# Design review: a nanobody against a Thermoanaerobacteraceae plasmid stabilization protein

The target is a plasmid stabilization system protein from Thermoanaerobacteraceae, or possibly one domain of it. The site spreads over several strands, their adjoining loops and a little helix, and it mixes hydrophobic side chains with charged ones.

Target sequence: MKKTYKIEVSKKASKFILSQPKNQKERLLKAIYKLPEGEISPLKGYEPMQRIRVGDYRIIFEIDENQSLIRVLVIGNRGDIYKKI

Starting nanobody: QVQLVESGGGVVQPGRSLRLSCAASGFTFEVLQIGWYRQAPGKQRELVARILIAFDSPNYADSVKGRFTISRDNSKNTMYLQMNSLKPEDTAVYYCAALVVDDDMEPKMYWGQGTQVTVSS

Predicted structure:
Amino acid sequence: MKKTYKIEVSKKASKFILSQPKNQKERLLKAIYKLPEGEISPLKGYEPMQRIRVGDYRIIFEIDENQSLIRVLVIGNRGDIYKKI
Amino acid sequence: QVQLVESGGGVVQPGRSLRLSCAASGFTFEVLQIGWYRQAPGKQRELVARILIAFDSPNYADSVKGRFTISRDNSKNTMYLQMNSLKPEDTAVYYCAALVVDDDMEPKMYWGQGTQVTVSS
């Protein structure tokens, strides 16, 4: 069964994507367009919010099933990429 | 340190109104939503109303739609819950809450201490 969702991206998430290197920007956009596919986990206790992992990135989004709408709220790095050698 | 301080609770008769306030301070992380939860005796804490910050989008529990209005004043770092047409079923401790993500993209919920709302004749 295929579902089609409209995707809205917050201003902050958009700015974050634009600030990334070209290859990571493309990687993030590809993952967003495939939502809700991917390595997804619910934010326990905070449904309907969910988190997807894209390498060291995390994308937090919410699905509104009644409107067939996905809202991308924030994108950031897990702190693991800044841990020291 | 994050602080959320509620005010405006009390005892009122059915059909009356109350306005709750929540003063917020100390946030250093990205805030995803701010909202009001309530817990009646013998029941689980439930969401009443929230604002999804990134989209400035309010949502309400079905039981309060049309009677309650959530709003915020960013200049005062204050959130409000206007509660109209109060019913005995609205009796609960009301909590201000904020859901944030830290630098590791892990969720954290911050809670106020709660304010009692009692609706009885």
């Amino acid at each position: 069964m295929k579902k089609t969702y409209k995707i809205e991206v917050s201003k902050k998430a958009s700015k974050f994507i634009l600030s990334q290197p070209k290859n990571q920007k493309e990687r993030l956009l590809k993952a967003i367009y495939k939502l809700p596919e991917g390595e997804i986990s619910p934010l326990k206790g905070y449904e309907p919010m969910q988190r997807i992992r894209v390498g060291d990135y995390r994308i937090i989004f919410e699905i509104d099933e009644n409107q067939s709408l996905i809202r991308v709220l924030v994108i950031g790095n897990r702190g693991d990429i800044y841990k020291k050698i | 340190q994050v602080q959320l301080v509620e005010s405006g609770g009390g005892v009122v008769q059915p059909g009356r109104s109350l306005r709750l306030s929540c003063a917020a301070s100390g946030f250093t992380f990205e805030v995803l939503q701010i909202g009001w939860y309530r817990q009646a005796p013998g029941k689980q804490r439930e969401l009443v109303a929230r604002i999804l910050i990134a989209f400035d989008s309010p949502n309400y529990a079905d039981s309060v739609k049309g009677r309650f209005t959530i709003s915020r004043d960013n200049s005062k770092n204050t959130m409000y819950l206007q509660m109209n047409s109060l019913k005995p079923e609205d009796t609960a401790v009301y909590y201000c809450a904020a859901l944030v993500v830290d630098d590791d993209m892990e969720p954290k919920m911050y809670w106020g201490q709660g304010t009692q709302v009692t609706v009885s004749s």

All structures and effects described here are computed, by comparing predicted interfaces, and none is measured. Residues are numbered sequentially along each chain, not by an antibody scheme.

In the starting model, CDR1 lies against target Lys12, Met49, Ile60 and Val74. CDR2 covers target Glu8 to Ser10 and Arg71 to Leu73, and forms a salt bridge with target Glu62. CDR3 extends from target Leu43, Tyr46 and Met49 across to Arg51, Arg58, Ile60 and Gly76. Each step makes one edit to the running best, which at first is the starting nanobody.

## 1. Leu52→Ala

Leu52→Ala, in CDR2, is predicted to weaken binding and is not kept. Leucine rests against target Leu73, whereas alanine only grazes that residue and target Glu62. Binder Ser57 gains a hydrogen bond to target Arg71, but binder Leu32 leaves target Met49. The likely cost is lost hydrophobic packing.

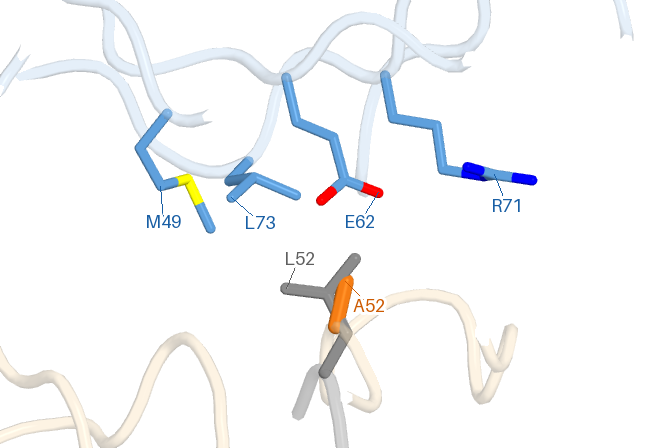
Leu52→Ala, with the old side chain in gray, the new one in orange, and target Met49, Glu62, Arg71 and Leu73 in blue. Each close-up shows one of several predicted models, with close polar atoms joined by dashes; the text goes by what most predictions agree on, which may be fewer bonds.

## 2. Val101→Tyr

Val101→Tyr, in CDR3, is predicted to be harmless but brings no gain, so valine stays. Valine touches target Ile60, while tyrosine meets target Val74 instead, and binder Glu30 stops packing against target Lys12. One hydrophobic partner seems to serve about as well as the other.

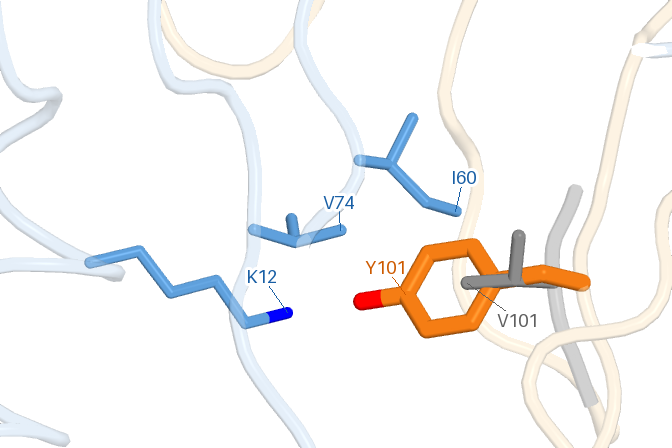
Val101→Tyr beside target Lys12, Ile60 and Val74.

## 3. Asp104→Thr

With Asp104→Thr in CDR3, predicted binding is about the same, and the running best stands. Aspartate hydrogen-bonds to the backbone of target Gly79, while threonine only brushes target Arg78 and Gly79. That bond appears to contribute little, perhaps because water can replace it.

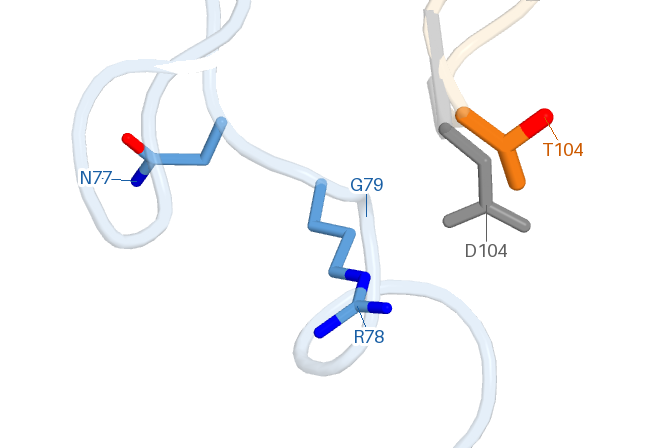
Asp104→Thr near target Asn77, Arg78 and Gly79.

## 4. Met105→Tyr

The CDR3 edit Met105→Tyr matches the running best in silico and is not adopted. Both residues lie against target Arg58, Ile60 and Gly76, and both hydrogen-bond through their backbone to target Arg51. The ring also reaches target Val74, but binder Val101 loses target Ile60 and binder Pro107 loses target Tyr46, which may cancel the gain.

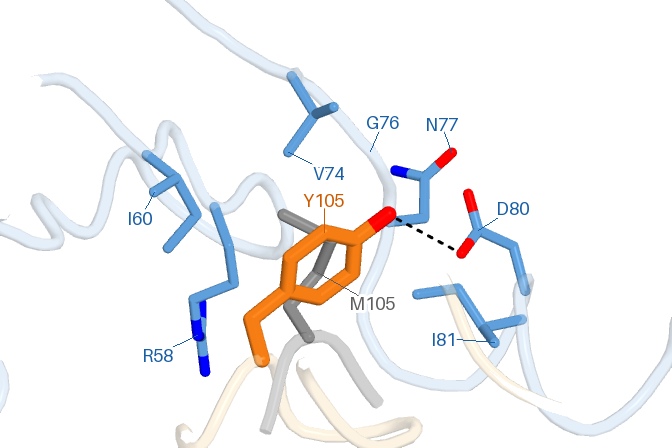
Met105→Tyr among target residues including Arg58, Ile60, Val74 and Gly76.

## 5. Glu106→Asp

Glu106→Asp, in CDR3, leaves predicted binding essentially unchanged, and glutamate remains. The shorter acid still forms the salt bridge with target Arg51, whose long, flexible side chain can probably absorb the difference in reach.

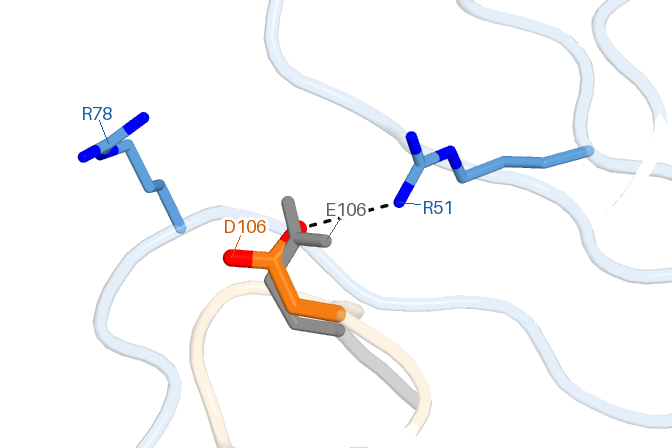
Glu106→Asp with target Arg51 and Arg78.

## 6. Leu99→Val

Leu99→Val, early in CDR3, is predicted to be neutral, so the running best keeps leucine. Leucine contacts target Tyr46 and Met49, while valine scarcely reaches the methionine. Target Tyr46 changes partners, gaining hydrogen bonds with binder Gln33 and Arg50 and losing contact with binder Pro107 and Met109. The new polar contacts may offset the lost packing.

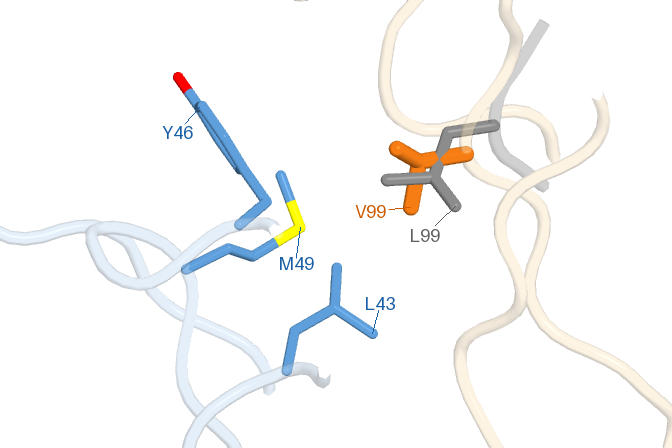
Leu99→Val beside target Leu43, Tyr46 and Met49.

## 7. Pro107→Leu

Pro107→Leu, in CDR3, is predicted to strengthen binding and is carried forward. Both residues sit against target Leu43 and Tyr46, so the direct contacts do not explain the gain. Elsewhere, binder Leu52 meets target Glu62, binder Val101 moves from target Ile60 to Val74, and binder Leu32 also leaves target Ile60. Removing proline's rigid ring may let the loop settle more comfortably.

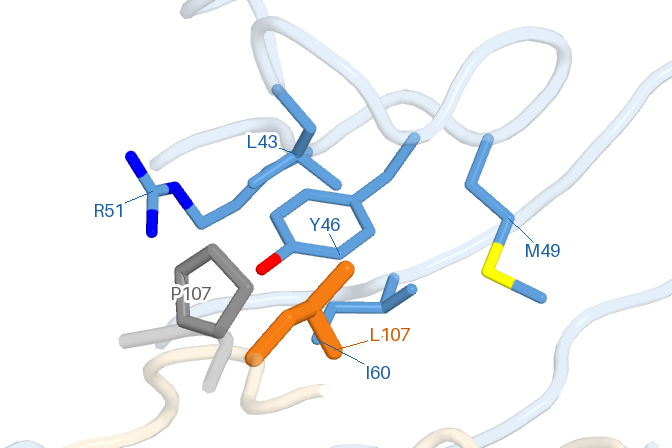
Pro107→Leu with target Leu43, Tyr46, Met49, Arg51 and Ile60.

## 8. Pro58→Lys

Pro58→Lys makes no appreciable difference in silico and is set aside. Neither residue at this CDR2 position holds a consistent contact with the target, which probably explains the indifference. Binder Leu52 loses its contact with target Glu62 at no evident cost.

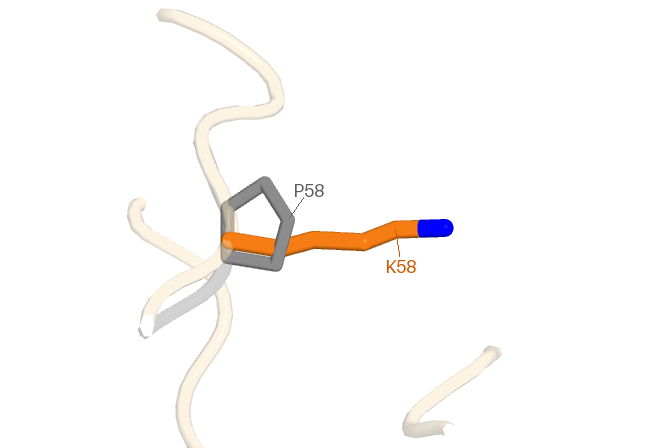
Pro58→Lys, with no target residue near enough to be drawn.

## 9. Leu99→Trp

Leu99→Trp underperforms the running best in silico and is dropped. Leucine spans target Tyr46 and Met49, but tryptophan retains only the tyrosine. Although binder Gln33 picks up target Met49, binder Val101 loses target Val74, and binder Arg50 comes close to the like charge of target Arg71. The indole is probably too bulky to fit without disturbing its neighbors.

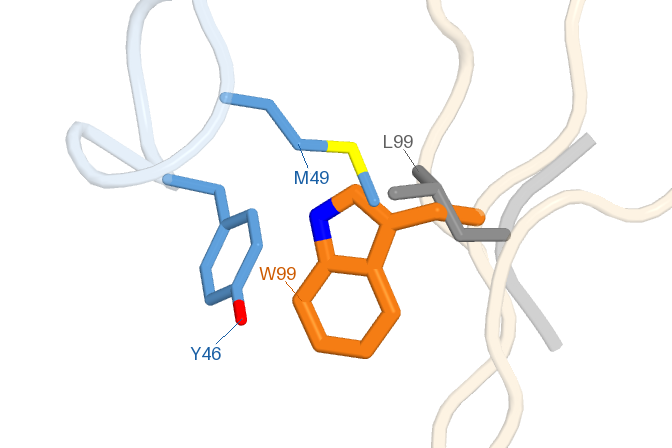
Leu99→Trp next to target Tyr46 and Met49.

## 10. Met109→Arg

Met109→Arg, late in CDR3, is predicted to boost binding and joins Leu107 in the running best. Arginine preserves methionine's contact with target Tyr46 and adds a hydrogen bond to the backbone of target Gly45. Binder Leu107 gains a backbone hydrogen bond to target Tyr46 and a contact with target Ile60, while binder Asp103 loses a backbone bond to target Gly79. Arginine seems to suit this loop because its long stem can lie along the ring while its tip donates a hydrogen bond.

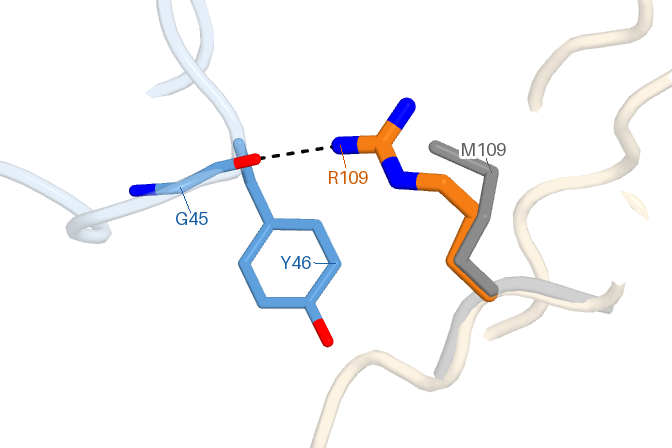
Met109→Arg with target Gly45 and Tyr46.

## 11. Phe55→Tyr

Predicted binding holds steady with Phe55→Tyr, in CDR2, and phenylalanine stays. Its ring covers target Glu8 to Ser10 and Arg71 to Leu73. Tyrosine adds hydrogen bonds to the backbone of target Glu8, Ser10 and Val72, but gives up packing against target Val9 and Val72. The bonds may merely repay that loss and the cost of stripping water from the hydroxyl.

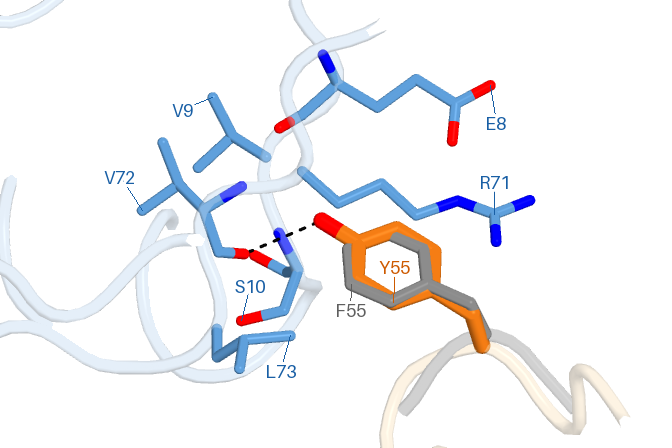
Phe55→Tyr with target Glu8 to Ser10 and Arg71 to Leu73.

## 12. Leu32→Ile

Leu32→Ile, in CDR1, is predicted to be harmless, though it does not displace the running best. Leucine touches target Met49 and Val74, and isoleucine only the methionine. A similar hydrophobic side chain against target Met49 appears to be enough.

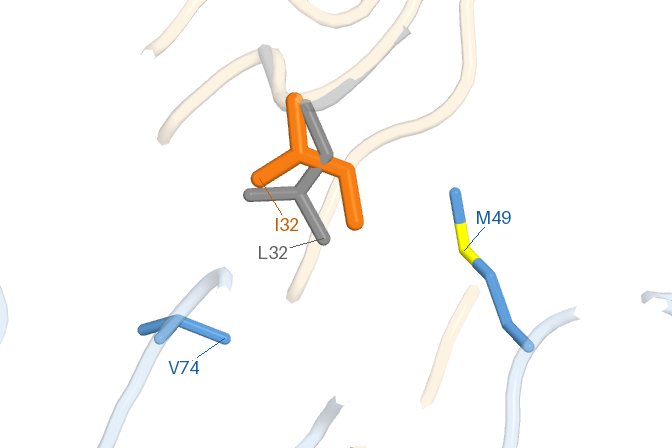
Leu32→Ile near target Met49 and Val74.

## 13. Leu52→His

With Leu52→His, predicted binding is much weaker, and leucine is retained. Histidine keeps leucine's contacts with target Glu62 and Leu73 and even hydrogen-bonds to the glutamate. As with alanine in step 1, binder Leu32 loses target Met49. The contacts alone do not explain so large a drop, but a flat, polar ring may be costly to bury where leucine fits.

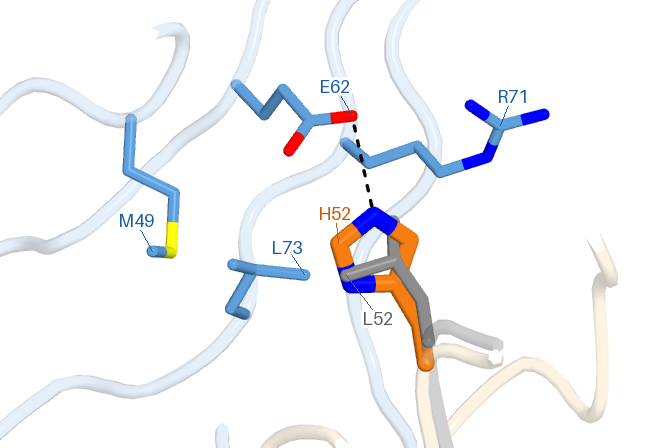
Leu52→His among target Met49, Glu62, Arg71 and Leu73.

## 14. Leu99→Pro

Leu99→Pro is predicted to diminish binding sharply and is discarded. Like tryptophan, proline keeps target Tyr46 and loses target Met49. Binder Leu32 gains target Ile60 and binder Arg109 gains a backbone hydrogen bond to target Tyr46, but these do not compensate. Proline also restricts the backbone and lacks an amide hydrogen, which may strain the base of CDR3.

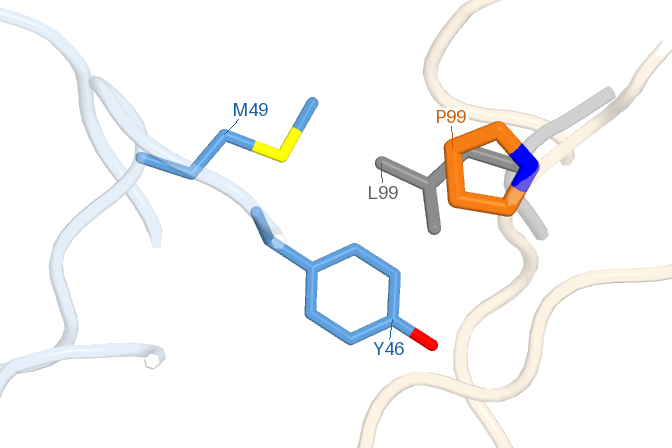
Leu99→Pro beside target Tyr46 and Met49.

## 15. Glu30→Pro

The CDR1 edit Glu30→Pro performs on a par with the running best in silico, so glutamate stays. Proline still leans against target Lys12 but cannot form glutamate's salt bridge with it. That charge pair therefore seems dispensable.

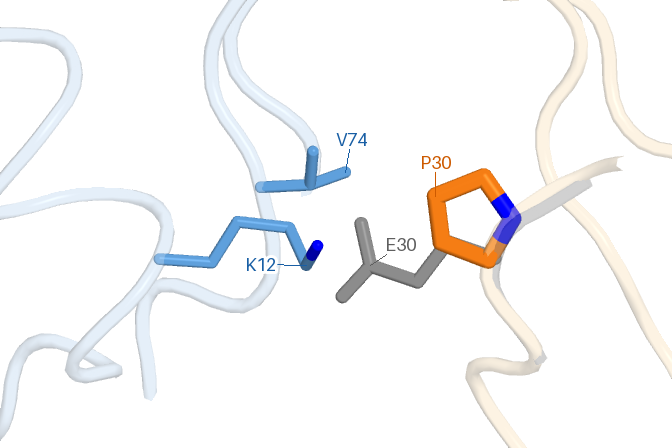
Glu30→Pro near target Lys12 and Val74.

## 16. Glu106→Thr

Glu106→Thr has little effect on predicted binding and is not carried forward. The salt bridge with target Arg51 disappears, and threonine finds no lasting partner on the target. Together with step 5, this suggests that neither length nor charge matters much here.

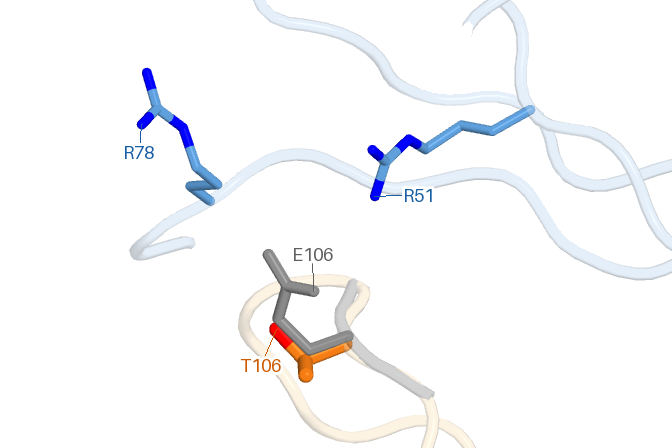
Glu106→Thr with target Arg51 and Arg78.

## 17. Leu107→Val

Leu107→Val is predicted to be neither helpful nor harmful, and leucine remains. Valine no longer reaches target Ile60, but it keeps the contacts with target Leu43 and Tyr46 and the backbone hydrogen bond to the tyrosine. This fits the idea that step 7 owes more to removing proline than to leucine's length.

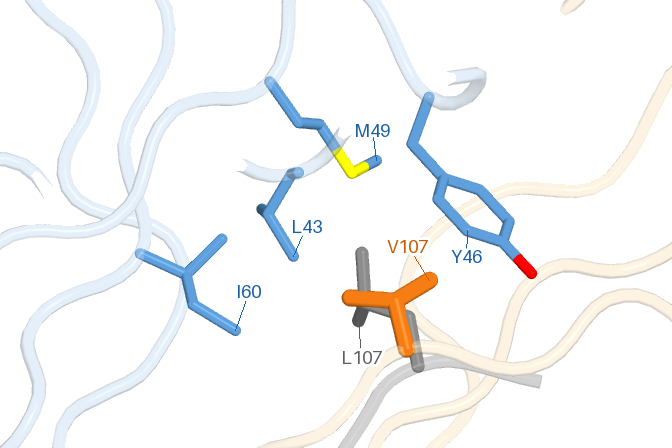
Leu107→Val among target Leu43, Tyr46, Met49 and Ile60.

## 18. Leu99→Val

Leu99→Val, now made alongside binder Leu107 and Arg109, outperforms the running best in silico and is kept. Unlike in step 6, valine holds both of leucine's partners, target Tyr46 and Met49. Binder Arg109 also gains a backbone hydrogen bond to target Tyr46, although step 14 shows that this bond is not sufficient by itself. The edits at 107 and 109 may have reseated the loop so that a smaller side chain fits snugly.

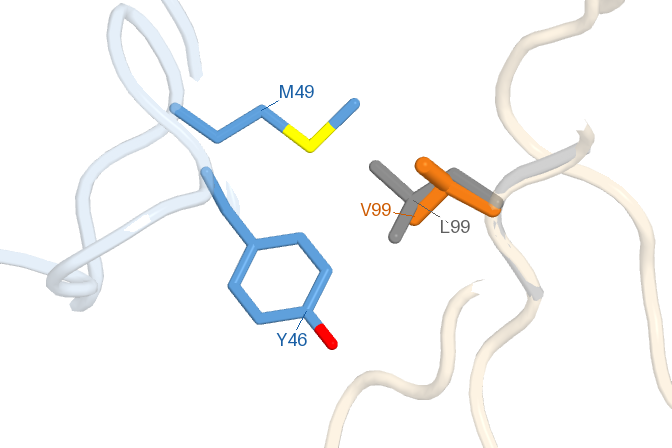
Leu99→Val next to target Tyr46 and Met49.

## The best design and what the target favors

The best design carries Leu99→Val, Pro107→Leu and Met109→Arg. Its predicted binding is much stronger than that of the starting nanobody, and its interface is modelled with confidence.

Final sequence: QVQLVESGGGVVQPGRSLRLSCAASGFTFEVLQIGWYRQAPGKQRELVARILIAFDSPNYADSVKGRFTISRDNSKNTMYLQMNSLKPEDTAVYYCAAVVVDDDMELKRYWGQGTQVTVSS

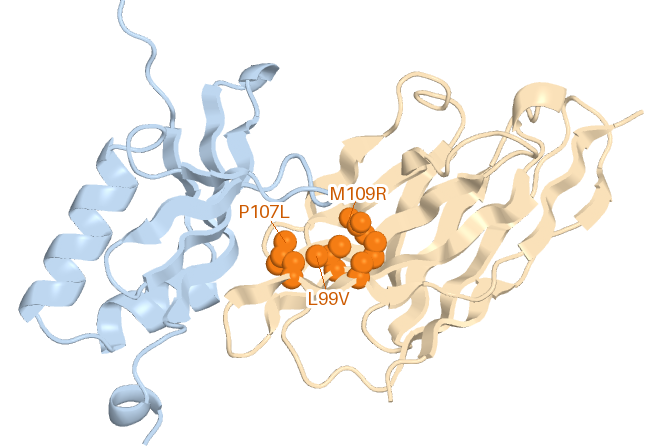
The whole final complex, with the target in pale blue, the binder in pale orange, and side chains that differ from the start as orange spheres.

The predictions favor a CDR3 that fits closely around the target loop bearing Leu43, Gly45, Tyr46 and Met49. Binder position 99 does best with a compact aliphatic side chain touching both target Tyr46 and Met49, and valine pulls ahead of leucine only once the other two edits are present. Position 107 suits leucine or valine. At 109, arginine is preferred to methionine, apparently because it both lies against the tyrosine and hydrogen-bonds to the target backbone.

Across the strands, the predictions favor keeping binder Leu52 against target Leu73. The remaining packing comes largely from an aromatic ring at binder position 55, an aliphatic residue at 32 and largely nonpolar side chains at 101 and 105, each of which accepts the one alternative tried. The acids at binder positions 30, 104 and 106 can each be replaced without a clear predicted penalty. The salt bridge from binder Arg50 to target Glu62 is present in the final model, but its value is untested.

The choices to avoid, on these predictions, are alanine and especially histidine at binder position 52, tryptophan and especially proline at 99, and proline at 107. An added hydrogen bond is no guarantee of stronger predicted binding, so well-fitted hydrophobic side chains are worth preserving first.